Mutations in a minibinder designed against a manganese transport regulator

The target is the manganese transport regulator from Coriobacteriia.

Target sequence: MLGTSGEDYIKAVLVLRTELGYCRNIDISTLLDVSKASVTRALANLSSCGLIDMVNHDVRLTPEGERLATAILEKYRFFERLLRDAGVDGRIALEEACRMEHCLSEDSFRKLLRYLGG

Starting binder sequence: QEDDEDDEDDEDDEDDEDEDEENLSFSFTIKRPLYRLALAYLRSGGNESSSKYVEKAMEKLFKRFGLSPEEQEEARKLWRRMLRKLRKRRQ

The predicted pose of the binder on its target:
């Protein structure tokens, strides 16, 4: 399971590929506001986990990496919306949605959605 | 037109500050729209109209997430860093 930092990196790759059509280390460094050295280390870890591949300086998601990044973003968006619809203040909803996303497994999230009628 | 030179073509600019945990850190939910605004600003050519749009969009973002005045200033600094790095990449 990725830690919080790893989740930010894999989300960044997915977002950057969507916004730019490609993803380079410098783009990740810019989006996350971290050093190039930190990016290199994080990407090596993601690659060793089978979540990304480097092809001619382009950072690409493997099928598993794409599924994971998409799932992480879906959980986050769902909880943020849920909290805001319930009246939770925007700053608090932001922080608490992030915590809920990290604490809830994918399986539990899917079961919760089914229970809520979704 | 842009070459596939390695990502280290600006290594002399590598002294970007490796800020540790003490810096204000924003969640991905705030970093993403700031990054998008920087891209939009550059794609528009950075004219006065685009500057006003970006300022309004930032104010809405700050209000939506309840950022304090200090956090707002730090977010603006972050946005300017993003813009600077994006400009160097295009050059």
């Amino acid at each position: 399971m990725l830690g919080t930092s790893g989740e930010d990196y894999i989300k960044a790759v997915l977002v950057l590929r969507t916004e730019l059509g490609y993803c380079r280390n410098i783009d990740i460094s810019t989006l996350l506001d971290v050093s190039k050295a930190s990016v290199t280390r994080a990407l090596a870890n993601l690659s060793s986990c089978g979540l990304i591949d480097m092809v001619n300086h382009d950072v690409r998601l493997t099928p598993e990496g794409e599924r994971l990044a998409t799932a992480i973003l879906e959980k986050y968006r769902f909880f943020e919306r849920l909290l805001r619809d319930a009246g939770v203040d925007g700053r608090i909803a932001l922080e608490e949605a992030c915590r809920m996303e990290h604490c809830l497994s994918e399986d539990s999230f899917r079961k919760l959605l089914r229970y809520l009628g979704g | 037109q842009e070459d596939d030179e390695d990502d280290e073509d600006d290594e002399d600019d590598e002294d970007d500050e490796d800020e540790d945990e003490e810096n204000l850190s924003f969640s991905f939910t705030i970093k993403r729209p700031l990054y998008r605004l920087a891209l939009a600003y550059l794609r528009s050519g950075g004219n006065e109209s685009s500057s006003k749009y970006v300022e309004k969009a930032m104010e809405k973002l700050f209000k939506r997430f309840g950022l304090s005045p200090e956090e707002q200033e730090e977010a603006r600094k972050l946005w300017r860093r993003m813009l600077r790095k994006l400009r160097k990449r295009r050059q």

All structures are predictions, and the effect of each mutation is inferred from a computed assessment of the interface rather than measured.

The first design mutates the binder's aspartate 18 to serine, arginine 36 to glutamine and leucine 39 to phenylalanine, and it underperforms the starting design in silico by a wide margin. In the binder's second helix, Gln36 replaces a salt bridge to target Glu19 with a hydrogen bond, while Phe39 meets target Leu20 as the leucine did. Loop position 18 hardly engages the target. Binder Arg64 also loses its salt bridge to target Glu80. No single mutation can be blamed, and the starting sequence remains the working design.

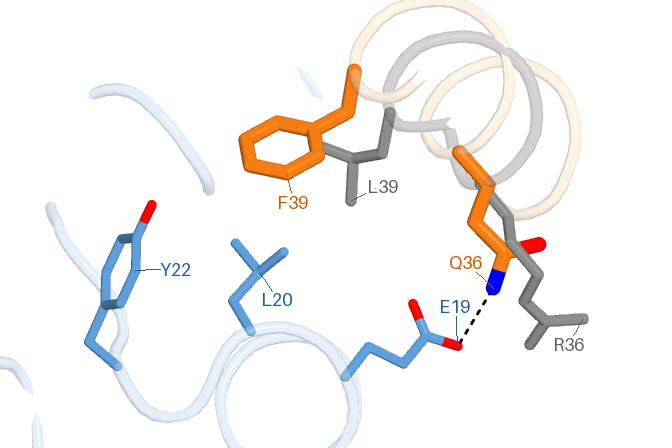
Leucine 39 to phenylalanine and arginine 36 to glutamine, with old side chains in gray, new ones in orange and target Glu19, Leu20 and Tyr22 in blue. Only one of the repeated predictions is pictured each time, with dashes for its possible hydrogen bonds; the text counts only contacts that most of the models share.

Mutating glutamate 71 to tryptophan, in the binder's fourth helix, gives a poorer predicted binder. The glutamate forms a salt bridge with target Arg91. The indole rests against that arginine but cannot offset its charge, which may explain the decline.

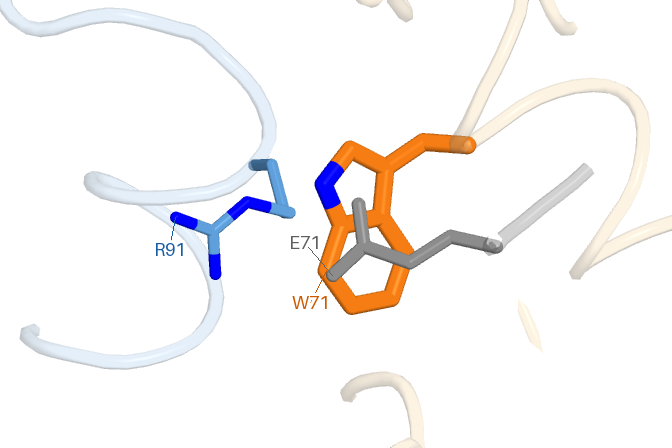
Glutamate 71 to tryptophan, beside target Arg91.

With arginine 64 changed to asparagine in the third helix, the binder underperforms in silico. Arg64 pairs with target Glu80 and lies along target Arg84, despite their like charges. The short, neutral asparagine only grazes Arg84 and the pose shifts, suggesting that the arginine's reach and salt bridge outweigh any repulsion.

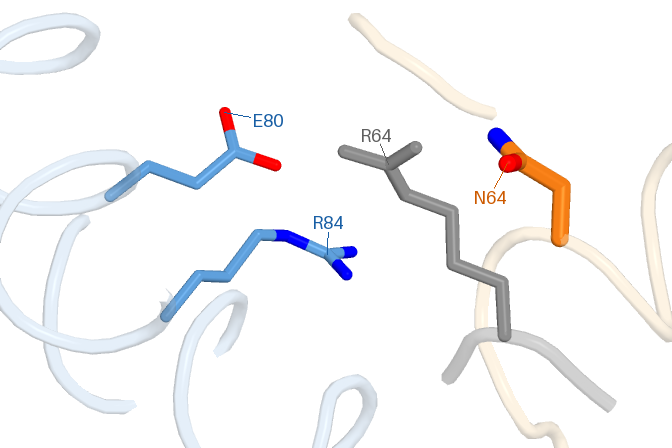
Arginine 64 to asparagine, with target Glu80 and Arg84.

The next design combines aspartate 10 to glycine, phenylalanine 28 to tyrosine and arginine 36 to tryptophan, and is a far poorer predicted binder. It yields no reliable model of the complex. In the working design, binder Asp10 is peripheral, Arg36 pairs with target Glu19, and Phe28 nestles among target Lys11, Ala12, Val15, Leu32 and Leu73. A hydroxyl may be unwelcome in that largely nonpolar patch, but its effect cannot be separated from the others.

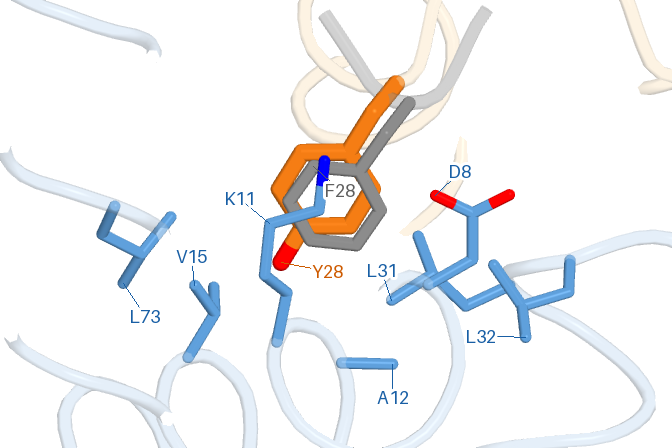
Phenylalanine 28 to tyrosine, among target residues including Lys11, Ala12, Val15, Leu32 and Leu73.

Alone, arginine 36 to tyrosine underperforms severely in silico. The ring touches target Glu19 without replacing the salt bridge, the pose shifts, and binder Ile30 leaves target Leu94. An aromatic side chain seems ill suited to facing this carboxylate.

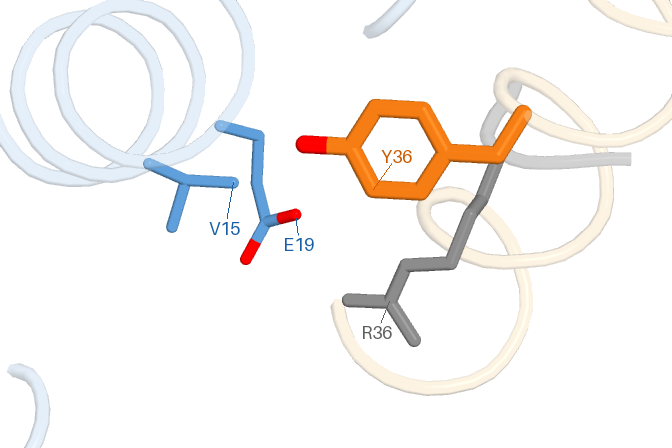
Arginine 36 to tyrosine, near target Val15 and Glu19.

Changing serine 68 to proline, in the loop before the fourth helix, probably makes a poorer predicted binder. Proline leans on target Arg91, which serine only brushes, while binder Arg64 loses its hold on target Glu80 and Arg84. Proline may constrain this loop unfavorably, although the result is uncertain.

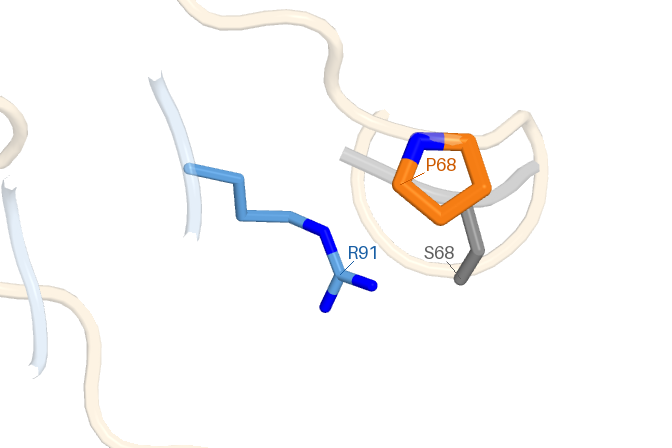
Serine 68 to proline, next to target Arg91.

A design with phenylalanine 28 to leucine, tyrosine 35 to phenylalanine and arginine 36 to glutamine performs about as well in silico as the working design and is not adopted. Binder Leu28 gives up the phenylalanine's patch for target Leu31, Phe35 adds target Leu20 to its neighbors, and Gln36 hydrogen-bonds to target Glu19. Gains and losses may cancel. Glutamine 36 is apparently tolerable in this setting, as is the loss of the bridge from binder Arg64 to target Glu80, so neither necessarily explains the earlier declines.

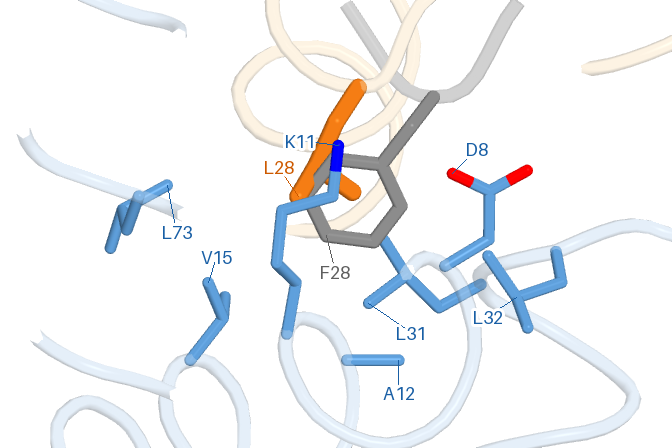
Phenylalanine 28 to leucine, with target residues including Val15, Leu31, Leu32 and Leu73.

Arginine 89 to tryptophan, near the binder's C terminus, produces a much poorer predicted binder. Arg89 hydrogen-bonds to target Tyr22 and forms a salt bridge with target Asp27, whereas the mutant cannot be placed on the target with confidence. The bulky indole may fit this polar site badly.

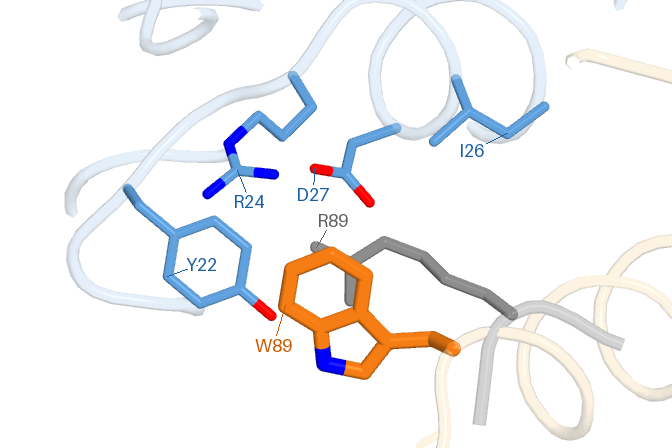
Arginine 89 to tryptophan, laid onto the earlier pose beside target Tyr22, Arg24, Ile26 and Asp27.

Tyrosine 35 to phenylalanine, now on its own, outperforms the working design in silico. Both rings sit against target Leu16, Thr30 and Leu31, although the pose shifts. The unchanged partners do not explain the gain, but removing a hydroxyl plausibly suits these mostly hydrophobic surroundings. This becomes the working design.

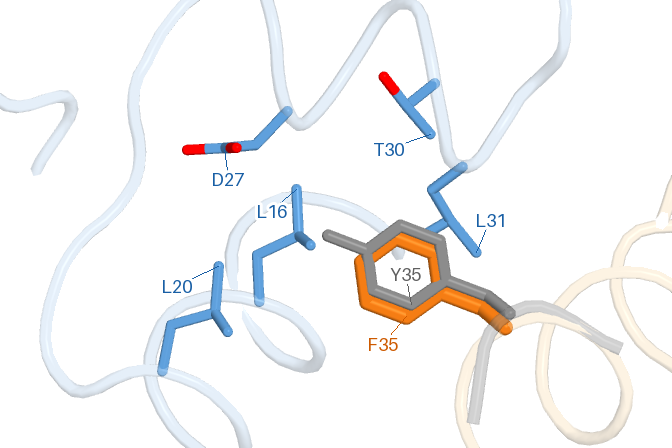
Tyrosine 35 to phenylalanine, among target Leu16, Leu20, Asp27, Thr30 and Leu31.

Mutating serine 27 to asparagine leaves predicted binding essentially unchanged. In either form, this binder loop residue only skims target Leu94 and Cys98, so little appears to be at stake. Serine is retained.

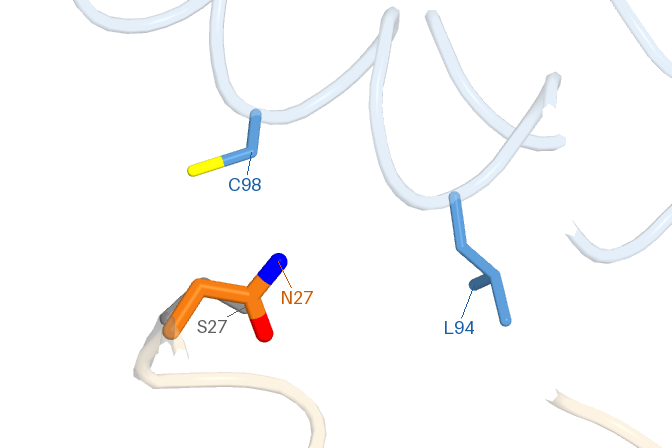
Serine 27 to asparagine, near target Leu94 and Cys98.

Together, phenylalanine 65 to tyrosine, glycine 66 to serine and arginine 90 to histidine make a better predicted binder. At the end of the binder's third helix, Tyr65 keeps the ring against target Glu80 and Leu94 and adds a hydrogen bond to Glu80, though a backbone bond to target Arg91 is lost. Binder Ser66 gains a hydrogen bond to target Asp89, while His90 goes from no stable contact to brushing target Tyr22. Hydroxyls facing carboxylates offer a likely explanation, but no mutation is tested separately. All three enter the working design.

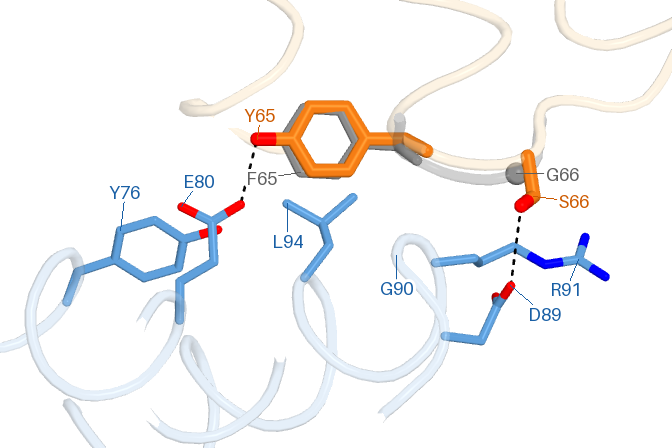
Phenylalanine 65 to tyrosine and glycine 66 to serine, with target residues including Glu80, Asp89, Arg91 and Leu94.

The following design carries glutamate 11 to lysine, phenylalanine 35 to histidine and leucine 86 to asparagine, and it greatly underperforms in silico. Binder His35 keeps target Thr30 and Leu31 but loses Leu16. Binder Asn86 gains a hydrogen bond to Thr30, which the leucine scarcely reaches. Position 11 has no lasting contact in either form, though neighboring Asp10 loses a salt bridge to target Lys36. A polar ring at 35 would plausibly be costly, as the hydroxyl seems to be, but the cause is not isolated.

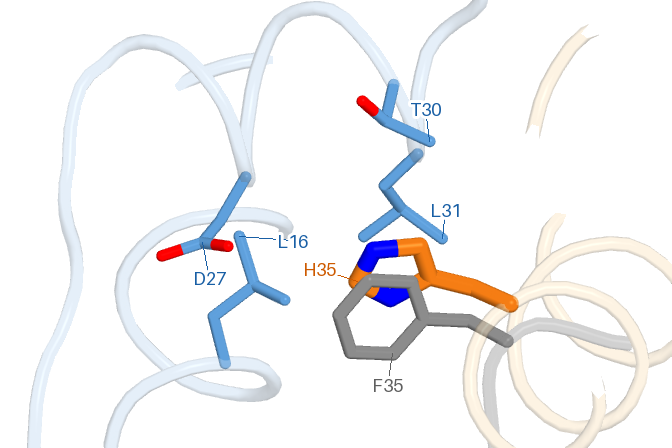
Phenylalanine 35 to histidine, with target Leu16, Asp27, Thr30 and Leu31.

Shortening glutamate 71 to aspartate results in a far poorer predicted binder. The salt bridge to target Arg91 survives, and binder Arg36 merely loses its close packing with target Glu19, so the contacts do not account for so large a drop. Taken with the tryptophan result, it suggests that both length and charge matter here.

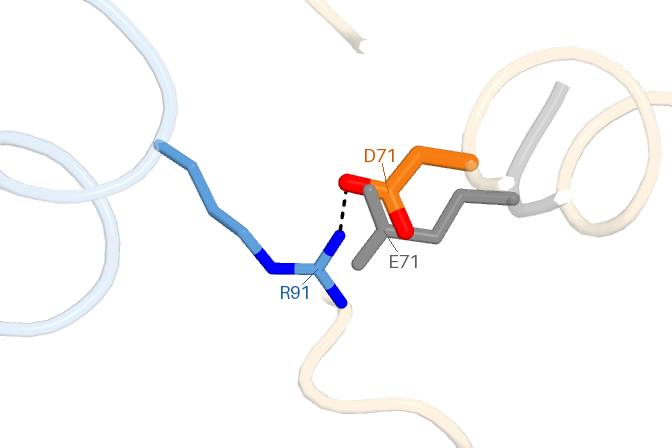
Glutamate 71 to aspartate, facing target Arg91.

The design with threonine 29 changed to proline outperforms the working design in silico. Proline gives up a hydrogen bond to target Tyr76 but stays against Tyr76 and Leu94 and also reaches target Cys98. Its nonpolar ring may fit this surface better, and proline is often well accommodated in a helix's first turn, where this residue lies. The mutation is carried forward.

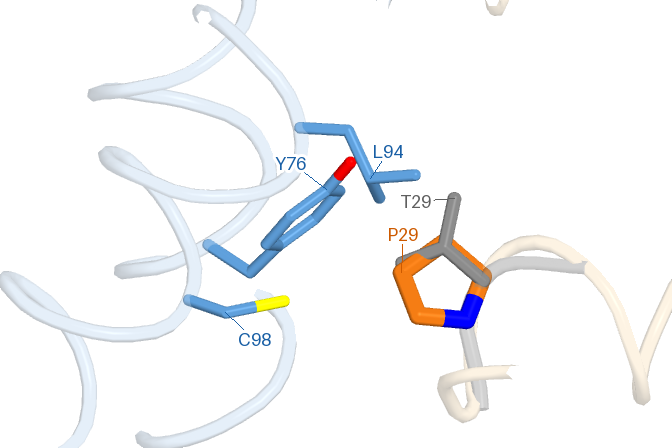
Threonine 29 to proline, against target Tyr76, Leu94 and Cys98.

Arginine 89 to histidine makes no appreciable difference in silico. Histidine keeps the contact that arginine now has with target Ile26, and trades the salt bridge to target Asp27 for a hydrogen bond to target Arg24, previously a like-charged neighbor. These effects may balance, so the earlier tryptophan result seems to reflect bulk or hydrophobicity more than lost charge. Arginine stays.

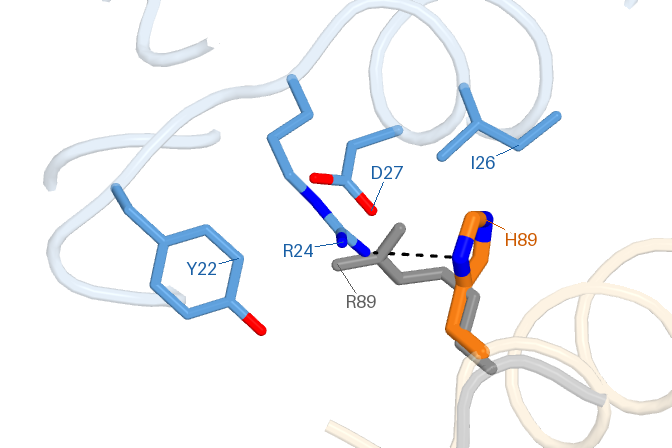
Arginine 89 to histidine, with target Tyr22, Arg24, Ile26 and Asp27.

Trimming isoleucine 30 to valine gives a comparable predicted binder. The smaller side chain in the second helix nearly loses touch with target Leu94, suggesting that this contact contributes little. Isoleucine is kept.

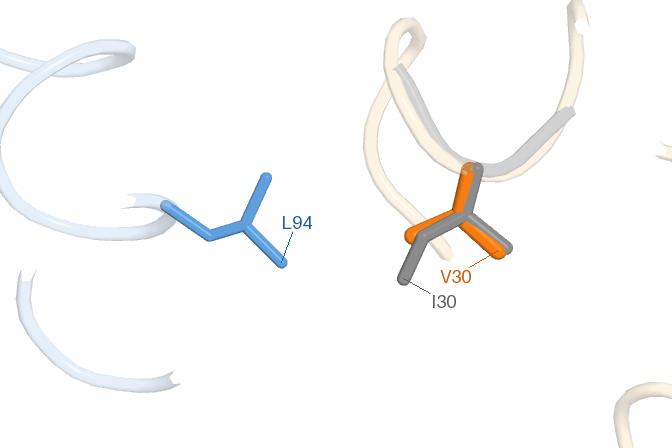
Isoleucine 30 to valine, beside target Leu94.

The best design overall carries Pro29, Phe35, Tyr65, Ser66 and His90. It is a far better predicted binder than the starting design, and its interface is modelled with confidence.

Final binder sequence: QEDDEDDEDDEDDEDDEDEDEENLSFSFPIKRPLFRLALAYLRSGGNESSSKYVEKAMEKLFKRYSLSPEEQEEARKLWRRMLRKLRKRHQ

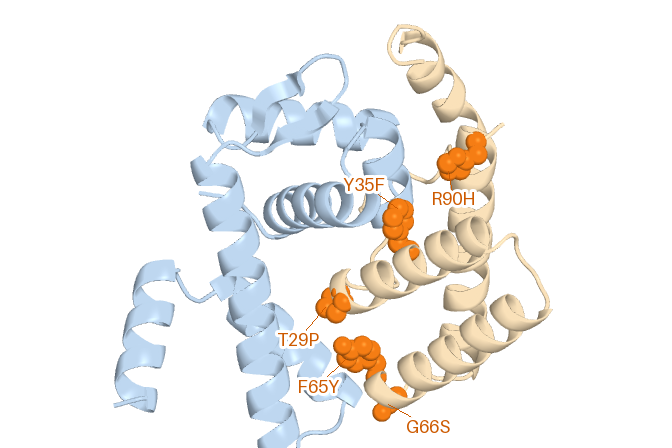
The final complex, with the target in pale blue, the binder in pale orange and side chains that differ from the start as orange spheres.

Against this target, the predictions favor a nonpolar face on the binder's second helix, with phenylalanine at 35 against target Leu16, Thr30 and Leu31, and proline at 29 against target Tyr76, Leu94 and Cys98. Binder Phe28 covers the patch around target Val15 and Leu32, though it is never varied alone. Around this face, they favor long charged side chains on the binder: Arg36 opposite target Glu19, Arg64 opposite Glu80, and Glu71 opposite Arg91. Hydroxyls at binder positions 65 and 66, facing target Glu80 and Asp89, are supported only as part of a combined change. Binder position 89 accepts arginine or histidine, and positions 27 and 30 tolerate conservative changes. The predictions disfavor tyrosine at 36, tryptophan at 71 or 89, shorter side chains at 64 or 71, and probably a polar ring at 35 or proline at 68.